The target is a DUF306 domain-containing protein from Helicobacter, possibly a single domain of it. Its binding site lies mainly on a group of strands, where a 94-residue minibinder docks.

Target sequence: MQKKILAGLFGVGLIFSACSSKSGVAQNYNFEEILSQKEQWSITKYTKNGVDNILSVKEGEKKFFLGFKEGKIFGYAGCNNFFGGYSIEGNTLSIGNGGMTRMICDPDSMEIEADISTALFNQKSKLVKNEDGSLDIISKDIKLNIK

Starting binder: SFEELKEKVKEKVKEMKEKILEELKKEFPDIEIKVDFELDEDGDVEVYLDVYYKEEKFVIVARIEKVYLNEEGFEEFSENVKELIENQLEEAAQ

In silico complex, binder last:
């Protein structure tokens, strides 16, 4: 009763399909322009199965990053360098056709690389701009945060 | 046909290797590259590049959808493969 009345007051009960997440505000963002503002975006963490995996960089090691330039995504996911082709429509990021070196690193680095690669390649993801200026890349199973 | 696609892929991969070698030899004179590929059931291509330069040896695996084999996208893909090789060689030199 009261909850449905409030739903009507929150912009009509008939628009519950319009109860989009606050990330829906992203329709006003030009993500291509935002991503071009940095040559490299540090990958700070990824969330998999509800668990945050904080990406720390050991002394002297290369940081985890993504770069976006003229339809080309590139980066370092913990062991190998990679690239891909990307396109953005609204807040939807699509990545396909890419490549990666095939060096072998320690098991932990290889697991991180596999997770980041799974989050990025051959799928559509949603871009979300956070209040702190970071971005989330949200795939089916994994959410990346870049800053 | 599948055999016609396989021959087309073989030619495109050879062209990619030759173009990459021609450009990389300007900075990496004795570089050698060997290529191979696999064609999956959907006709998408997985390319393997073995790169040898001085004491460095590494492999690149890259994947491209078959629809891009005769398009501007293949040229961009090839350039990106070349840049990945360059980045790896430059990091190894440090």
């Amino acid at each position: 009763m009261q909850k449905k009345i409030l739903a009507g007051l929150f912009g009509v009960g008939l628009i519950f399909s319009a109860c989009s997440s606050k990330s829906g505000v992203a329709q006003n963002y030009n993500f291509e322009e935002i991503l071009s503002q940095k040559e490299q975006w540090s990958i700070t963490k990824y969330t998999k199965n509800g668990v945050d995996n904080i990406l720390s960089v050991k002394e002297g090691e290369k940081k985890f990053f993504l770069g976006f330039k003229e339809g080309k995504i590139f980066g370092y996911a913990g062991c190998n360098n990679f690239f891909g082709g990307y396109s953005i429509e609204g807040n939807t990021l699509s990545i396909g056709n890419g490549g990666m070196t095939r060096m072998i690193c320690d098991p932990d680095s290889m697991e991180i690389e596999a997770d980041i690669s799974t989050a990025l390649f051959n799928q559509k993801s949603k871009l979300v701009k956070n209040e702190d200026g970071s971005l989330d890349i949200i795939s089916k199973d994994i959410k990346l945060n870049i800053k | 046909s599948f055999e016609e696609l396989k021959e087309k892929v073989k030619e495109k991969v050879k062209e990619m290797k030759e173009k990459i070698l021609e450009e990389l030899k300007k900075e990496f004179p004795d570089i050698e590259i060997k290529v191979d590929f696999e064609l999956d059931e959907d006709g998408d291509v997985e390319v393997y590049l073995d790169v040898y330069y001085k004491e460095e040896k590494f492999v690149i695996v890259a994947r491209i959808e078959k629809v891009y084999l005769n398009e501007e996208g293949f040229e961009e893909f090839s350039e990106n493969v070349k840049e990945l090789i360059e980045n790896q060689l430059e990091e190894a030199a440090q």

At the start, the binder's third strand pairs with the target's backbone at G98, M100 and R102, while its second helix covers target K72, N81 and F83. Every structure and effect described here comes from computational prediction, not from measurement.

## Mutant 1

Changing the binder's I to E at position 64, N to K at 80 and E to A at 83 makes predicted affinity fall sharply. No reliable pose emerges. The salt bridge from binder E83 to target K72 is no longer possible, and the new lysine may repel K72.

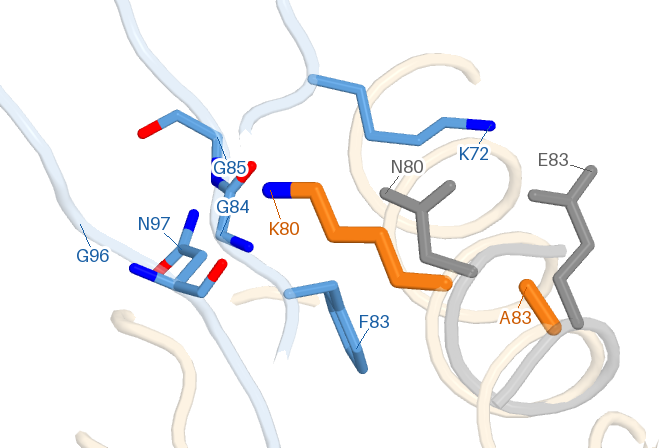
Binder N to K at 80 and E to A at 83 near target K72 and F83, with old side chains gray, new ones orange and target residues blue. The close-ups each come from a single predicted structure, whose polar contacts are dashed; a bond that most other predictions lack is treated as absent in the text.

## Mutant 2

With R to T at position 63, N to E at 80 and L to Q at 84, predicted binding is much weaker, and the docking is uncertain. Binder L84 normally touches target N81, F82, F83, M100 and T101, a partly hydrophobic patch that may suit polar glutamine poorly.

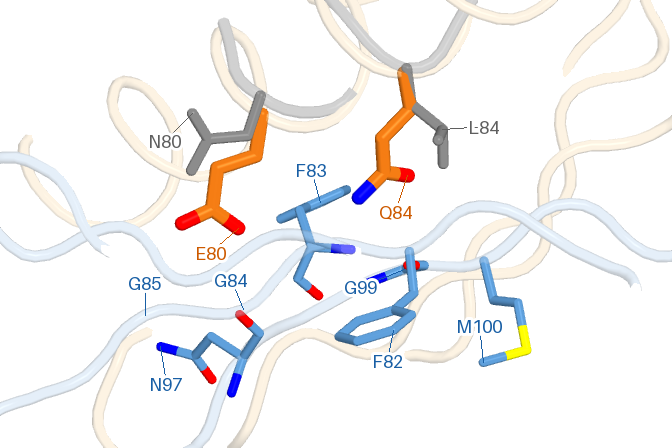
Binder L to Q at 84 and N to E at 80, near target F82, F83 and M100.

## Mutant 3

The combination of R to Q at position 63, E to D at 65 and L to F at 84 is computed to be unfavorable. All three keep their contacts. Elsewhere, binder I60 leaves target T101 and binder Q88 trades target M103 for a hydrogen bond to target N81, but no clear cause emerges.

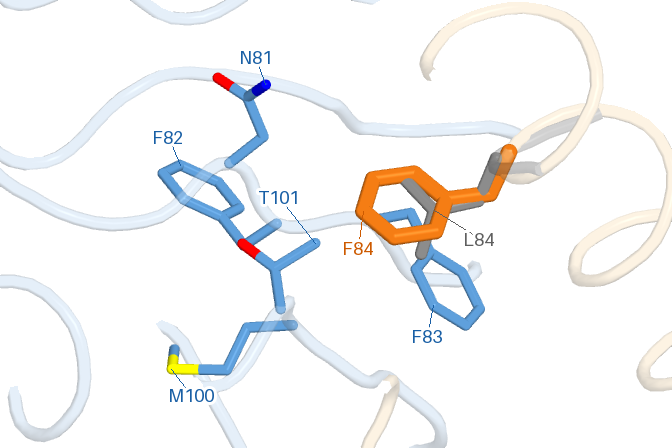
Binder L to F at 84, among target N81, F83 and M100.

## Mutant 4

V to F at position 61, E to V at 83 and Q to M at 88 make predicted affinity fall steeply, leaving no trustworthy pose. Binder V61 pairs with target M100 and lies against target R102, so a ring may crowd the strand. Valine at 83 also forfeits the salt bridge.

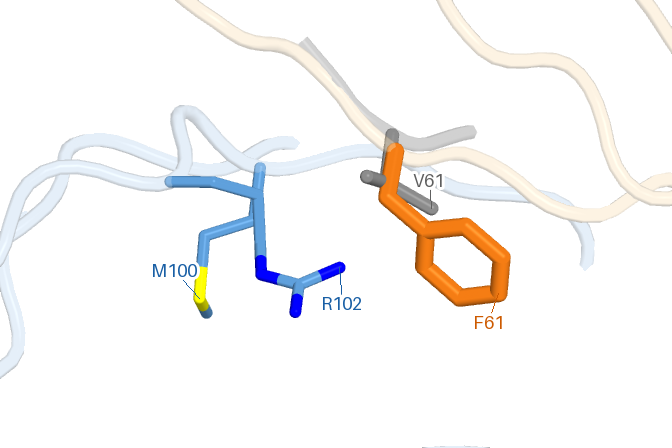
Binder V to F at 61, beside target M100 and R102.

## Mutant 5

A to M at position 62, R to Q at 63 and I to A at 64 are together computed to be highly unfavorable. The binder's placement is unresolved. Its A62 only grazes target G98 and G99, perhaps with little room to grow, and alanine at 64 offers target N97 less surface than isoleucine.

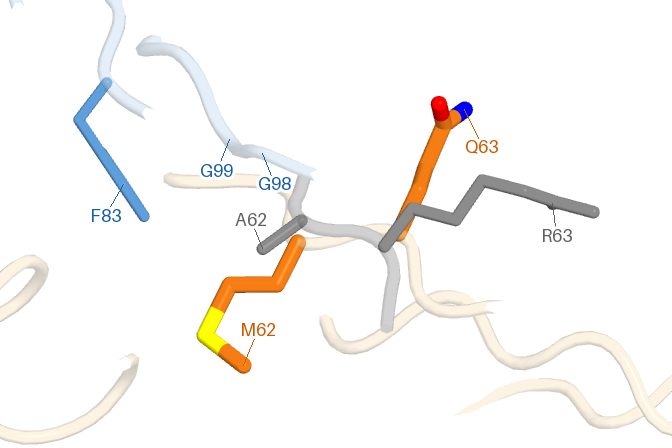
Binder R to Q at 63 and A to M at 62, near target G98 and G99.

## Mutant 6

After V to W at position 61, R to L at 63 and F to D at 77, predicted binding is far weaker, with no dependable pose. Tryptophan may obstruct strand pairing, and aspartate puts a charge where binder F77 meets the ring of target F83.

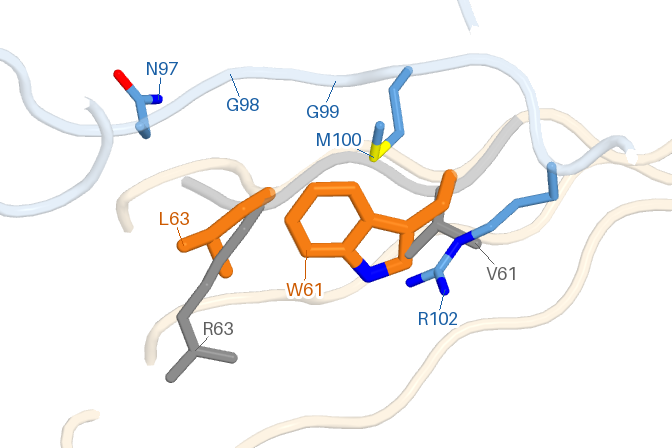
Binder V to W at 61 and R to L at 63, along target G98, M100 and R102.

## Mutant 7

With E to I at position 56, V to G at 59 and R to F at 63, predicted affinity rises, and this mutant becomes the running best. Binder G59 and F63 retain the backbone hydrogen bonds to target R102 and G98, and F63 adds a hydrophobic contact with target L6. Position 56 still has no consistent partner. Binder D50 gains a salt bridge to target R102, and binder Q88 a hydrogen bond to target N81. These additions plausibly help, though no mutation is tested alone.

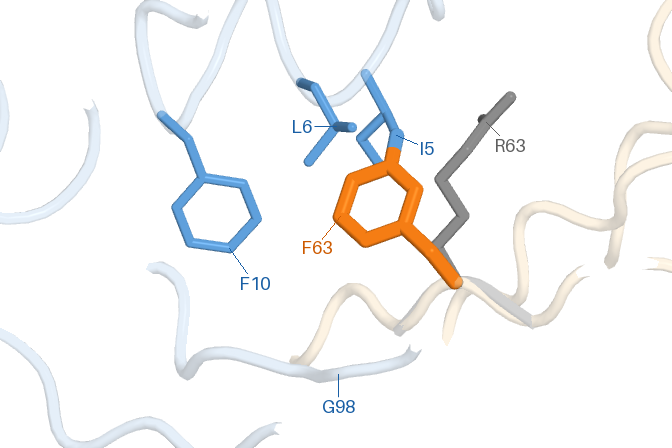
Binder R to F at 63, near target L6 and G98.

## Mutant 8

E to F at position 46, I to Q at 60 and I to S at 64 make predicted binding much weaker. The docking is unreliable. Binder E46 has no lasting target contact, so losing the isoleucines against target T101 and N97 seems the likelier cause.

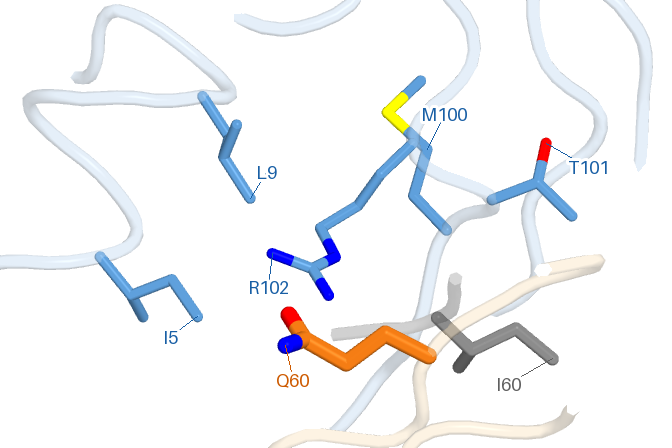
Binder I to Q at 60, near target M100, T101 and R102.

## Mutant 9

Predicted affinity under D to E at position 44, A to E at 62 and E to T at 83 falls a long way, and no credible pose remains. Glutamate at 62 may bury a charge against target G98 and G99, while threonine cannot form the salt bridge to target K72.

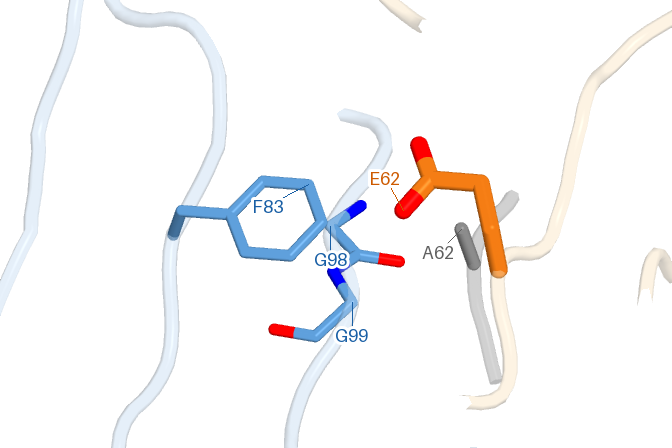
Binder A to E at 62, facing target F83, G98 and G99.

## Mutant 10

E to R at position 38, F to N at 63 and L to I at 84 are computed to be very unfavorable. The binder shifts, with position 38 still out of contact. Its N63 keeps the backbone bond but loses target L6, and its I84 loses target F82 and M100, suggesting that shape matters as well as hydrophobicity.

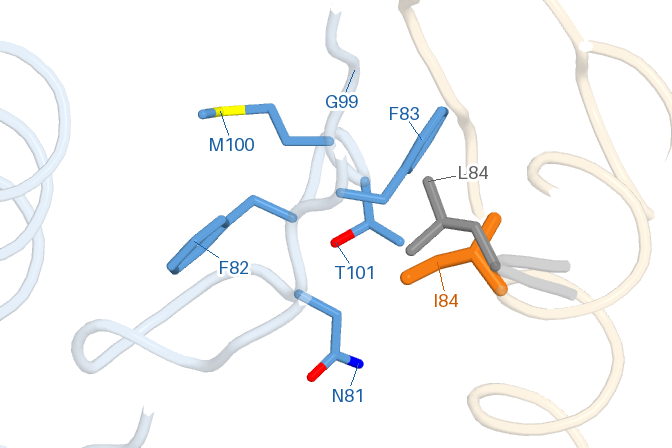
Binder L to I at 84, near target F82, F83 and M100.

## Mutant 11

With E to T at position 46, G to Y at 59 and E to Y at 83, predicted binding is far weaker. In a displaced pose, binder Y59 leans on target R102, and binder Y83 meets target F74 instead of K72. The salt bridges from binder positions 50 and 83 both vanish, which probably outweighs the aromatic contacts.

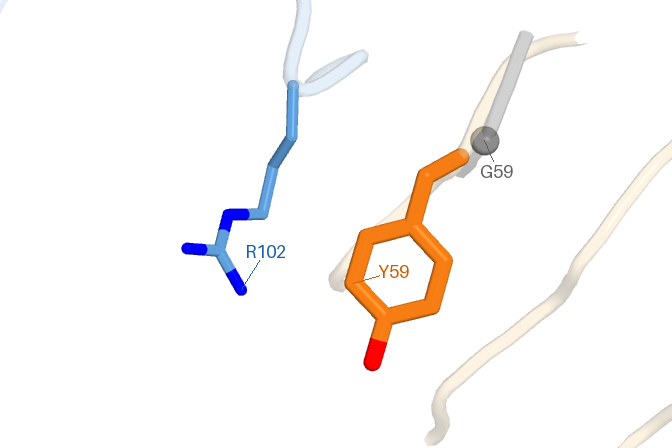
Binder G to Y at 59, beside target R102.

## Mutant 12

D to Q at position 44, F to L at 58 and V to I at 81 cause predicted affinity to fall heavily. Binder Q44 gains a hydrogen bond to target N122 and binder L58 stays on target T101, but binder I81 only brushes target F83. The binder moves, and its E65 and Y68 leave target N97, losses the new bond apparently cannot offset.

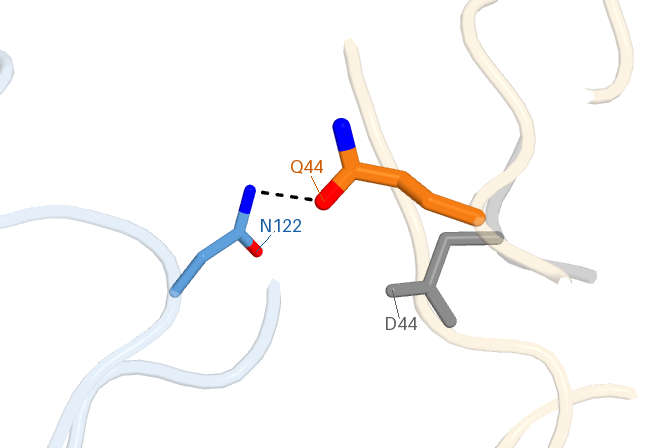
Binder D to Q at 44, beside target N122.

## Mutant 13

The set Y to F at position 48, I to H at 60 and F to N at 77 is computed to be strongly unfavorable and yields no settled pose. Binder Y48 hardly reaches target R102, so the polar replacements facing target T101 and F83 are more suspect.

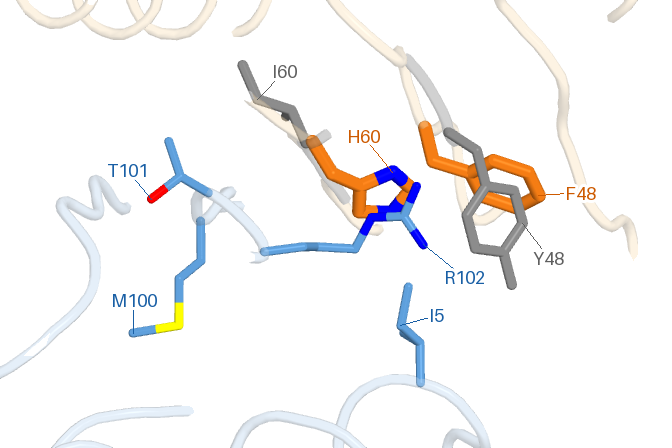
Binder I to H at 60 and Y to F at 48, near target T101 and R102.

## Mutant 14

G to S at position 59, A to N at 62 and N to E at 80 leave predicted binding much weaker and the pose in doubt. Two small residues on the pairing strand grow, possibly crowding it, and binder position 80 now carries a charge beside target F83.

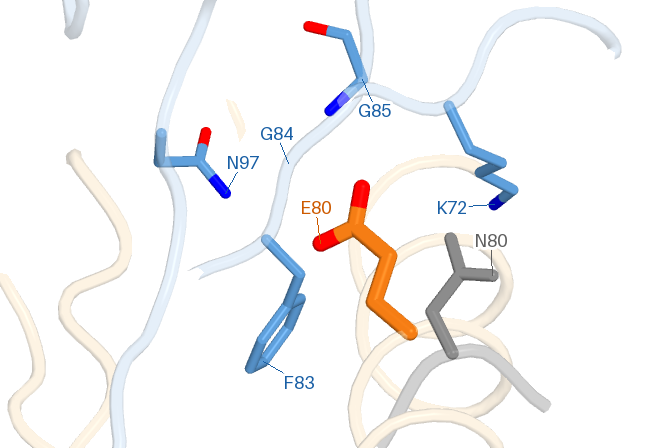
Binder N to E at 80, near target K72 and F83.

## Mutant 15

On changing Y to R at position 48, A to F at 62 and E to V at 83, predicted affinity falls sharply. Without a reliable pose, the possible causes include repulsion from target R102, crowding at target G98 and G99, and the missing salt bridge to target K72.

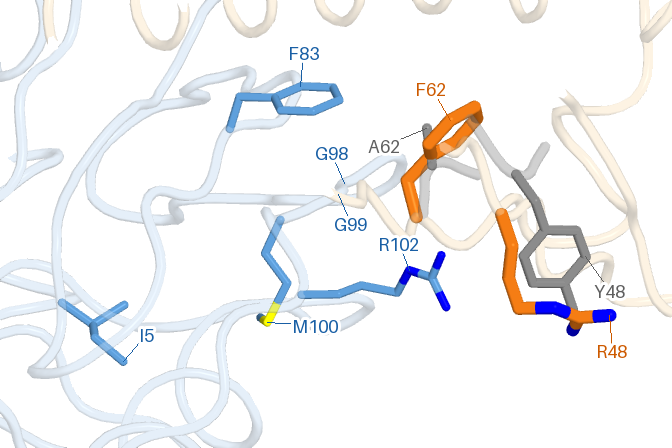
Binder A to F at 62 and Y to R at 48, near target G98, G99 and R102.

## Mutant 16

G to Q at position 59, N to L at 80 and E to H at 91 are computed to be highly unfavorable. The binder slides, and although its L80 stays against target K72 and F83, its Q59 loses the backbone bond to target R102. Binder H91 loses glutamate's salt bridge to target K62 and hydrogen bond to target N81. This loss of polar anchors probably contributes.

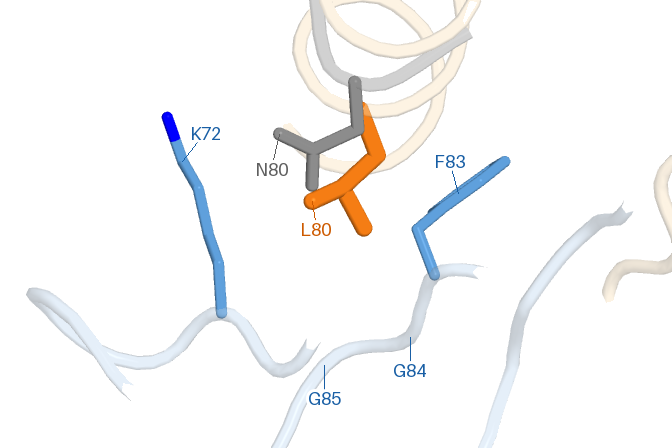
Binder N to L at 80, against target K72 and F83.

## Mutant 17

With E to F at position 46, F to L at 77 and V to W at 81, predicted binding is far weaker, and the docking cannot be trusted. Binder F77 and V81 both touch target F83, so shrinking one while enlarging the other may spoil the fit.

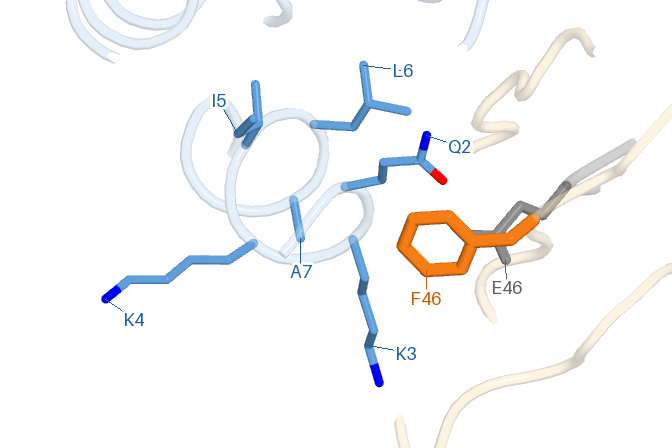
Binder E to F at 46, near target K3, I5 and L6.

## Mutant 18

K to E at position 25, L to F at 84 and Q to E at 88 make predicted affinity rise, giving a new running best. Position 25 stays clear of the target. Binder F84 covers the same patch as leucine, and binder E88 keeps its hydrogen bond to target N81 and lies against it, while leaving target M103. Binder F63 gains contacts with target N97, G98 and F121, which may help. Phenylalanine at 84 also appears in mutant 3, so it cannot be credited alone.

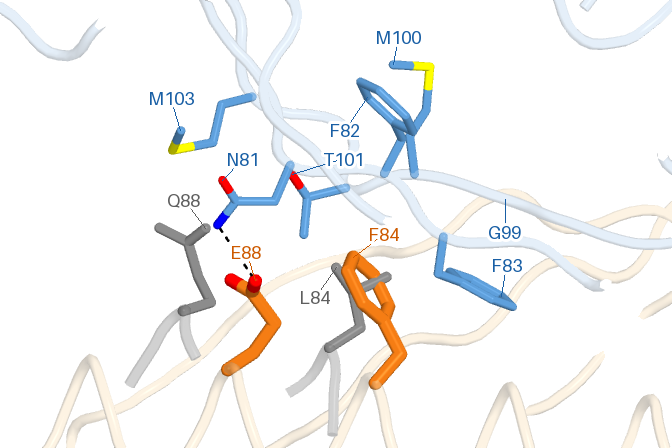
Binder L to F at 84 and Q to E at 88, near target N81, F83 and T101.

## What the target wants

The best design is mutant 18, which also carries the mutations of mutant 7. Its interface is modelled with confidence, and its predicted binding is much stronger than the starting binder's.

Final binder: SFEELKEKVKEKVKEMKEKILEELEKEFPDIEIKVDFELDEDGDVEVYLDVYYKEIKFGIVAFIEKVYLNEEGFEEFSENVKEFIENELEEAAQ

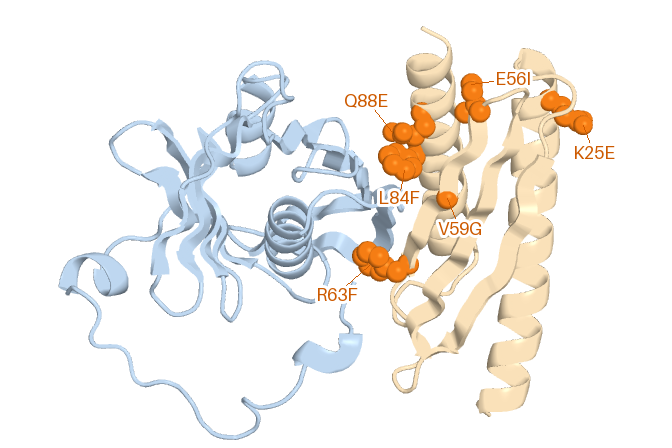
The final complex, with the target pale blue, the binder pale orange and side chains that differ from the start as orange spheres.

The predictions favor a binder strand whose positions 59, 61 and 63 pair with the backbone of target R102, M100 and G98. The preferred side chains are small at 59 and 62, valine at 61, aromatic at 63 and isoleucine at 64.

On the binder's helix, they favor F77 and N80 near target N97 and F83, compact V81 against target F83, and phenylalanine or leucine at 84. Acidic binder residues complete the interface: D50 meets target R102, E83 meets target K72, and E88 meets target N81.

Because the mutations come in groups, the cautions are inferences. The predictions argue against enlarging binder positions 59, 61 or 62, replacing N80, removing the charge at 83, or putting polar side chains at 60, 64, 77 or 84.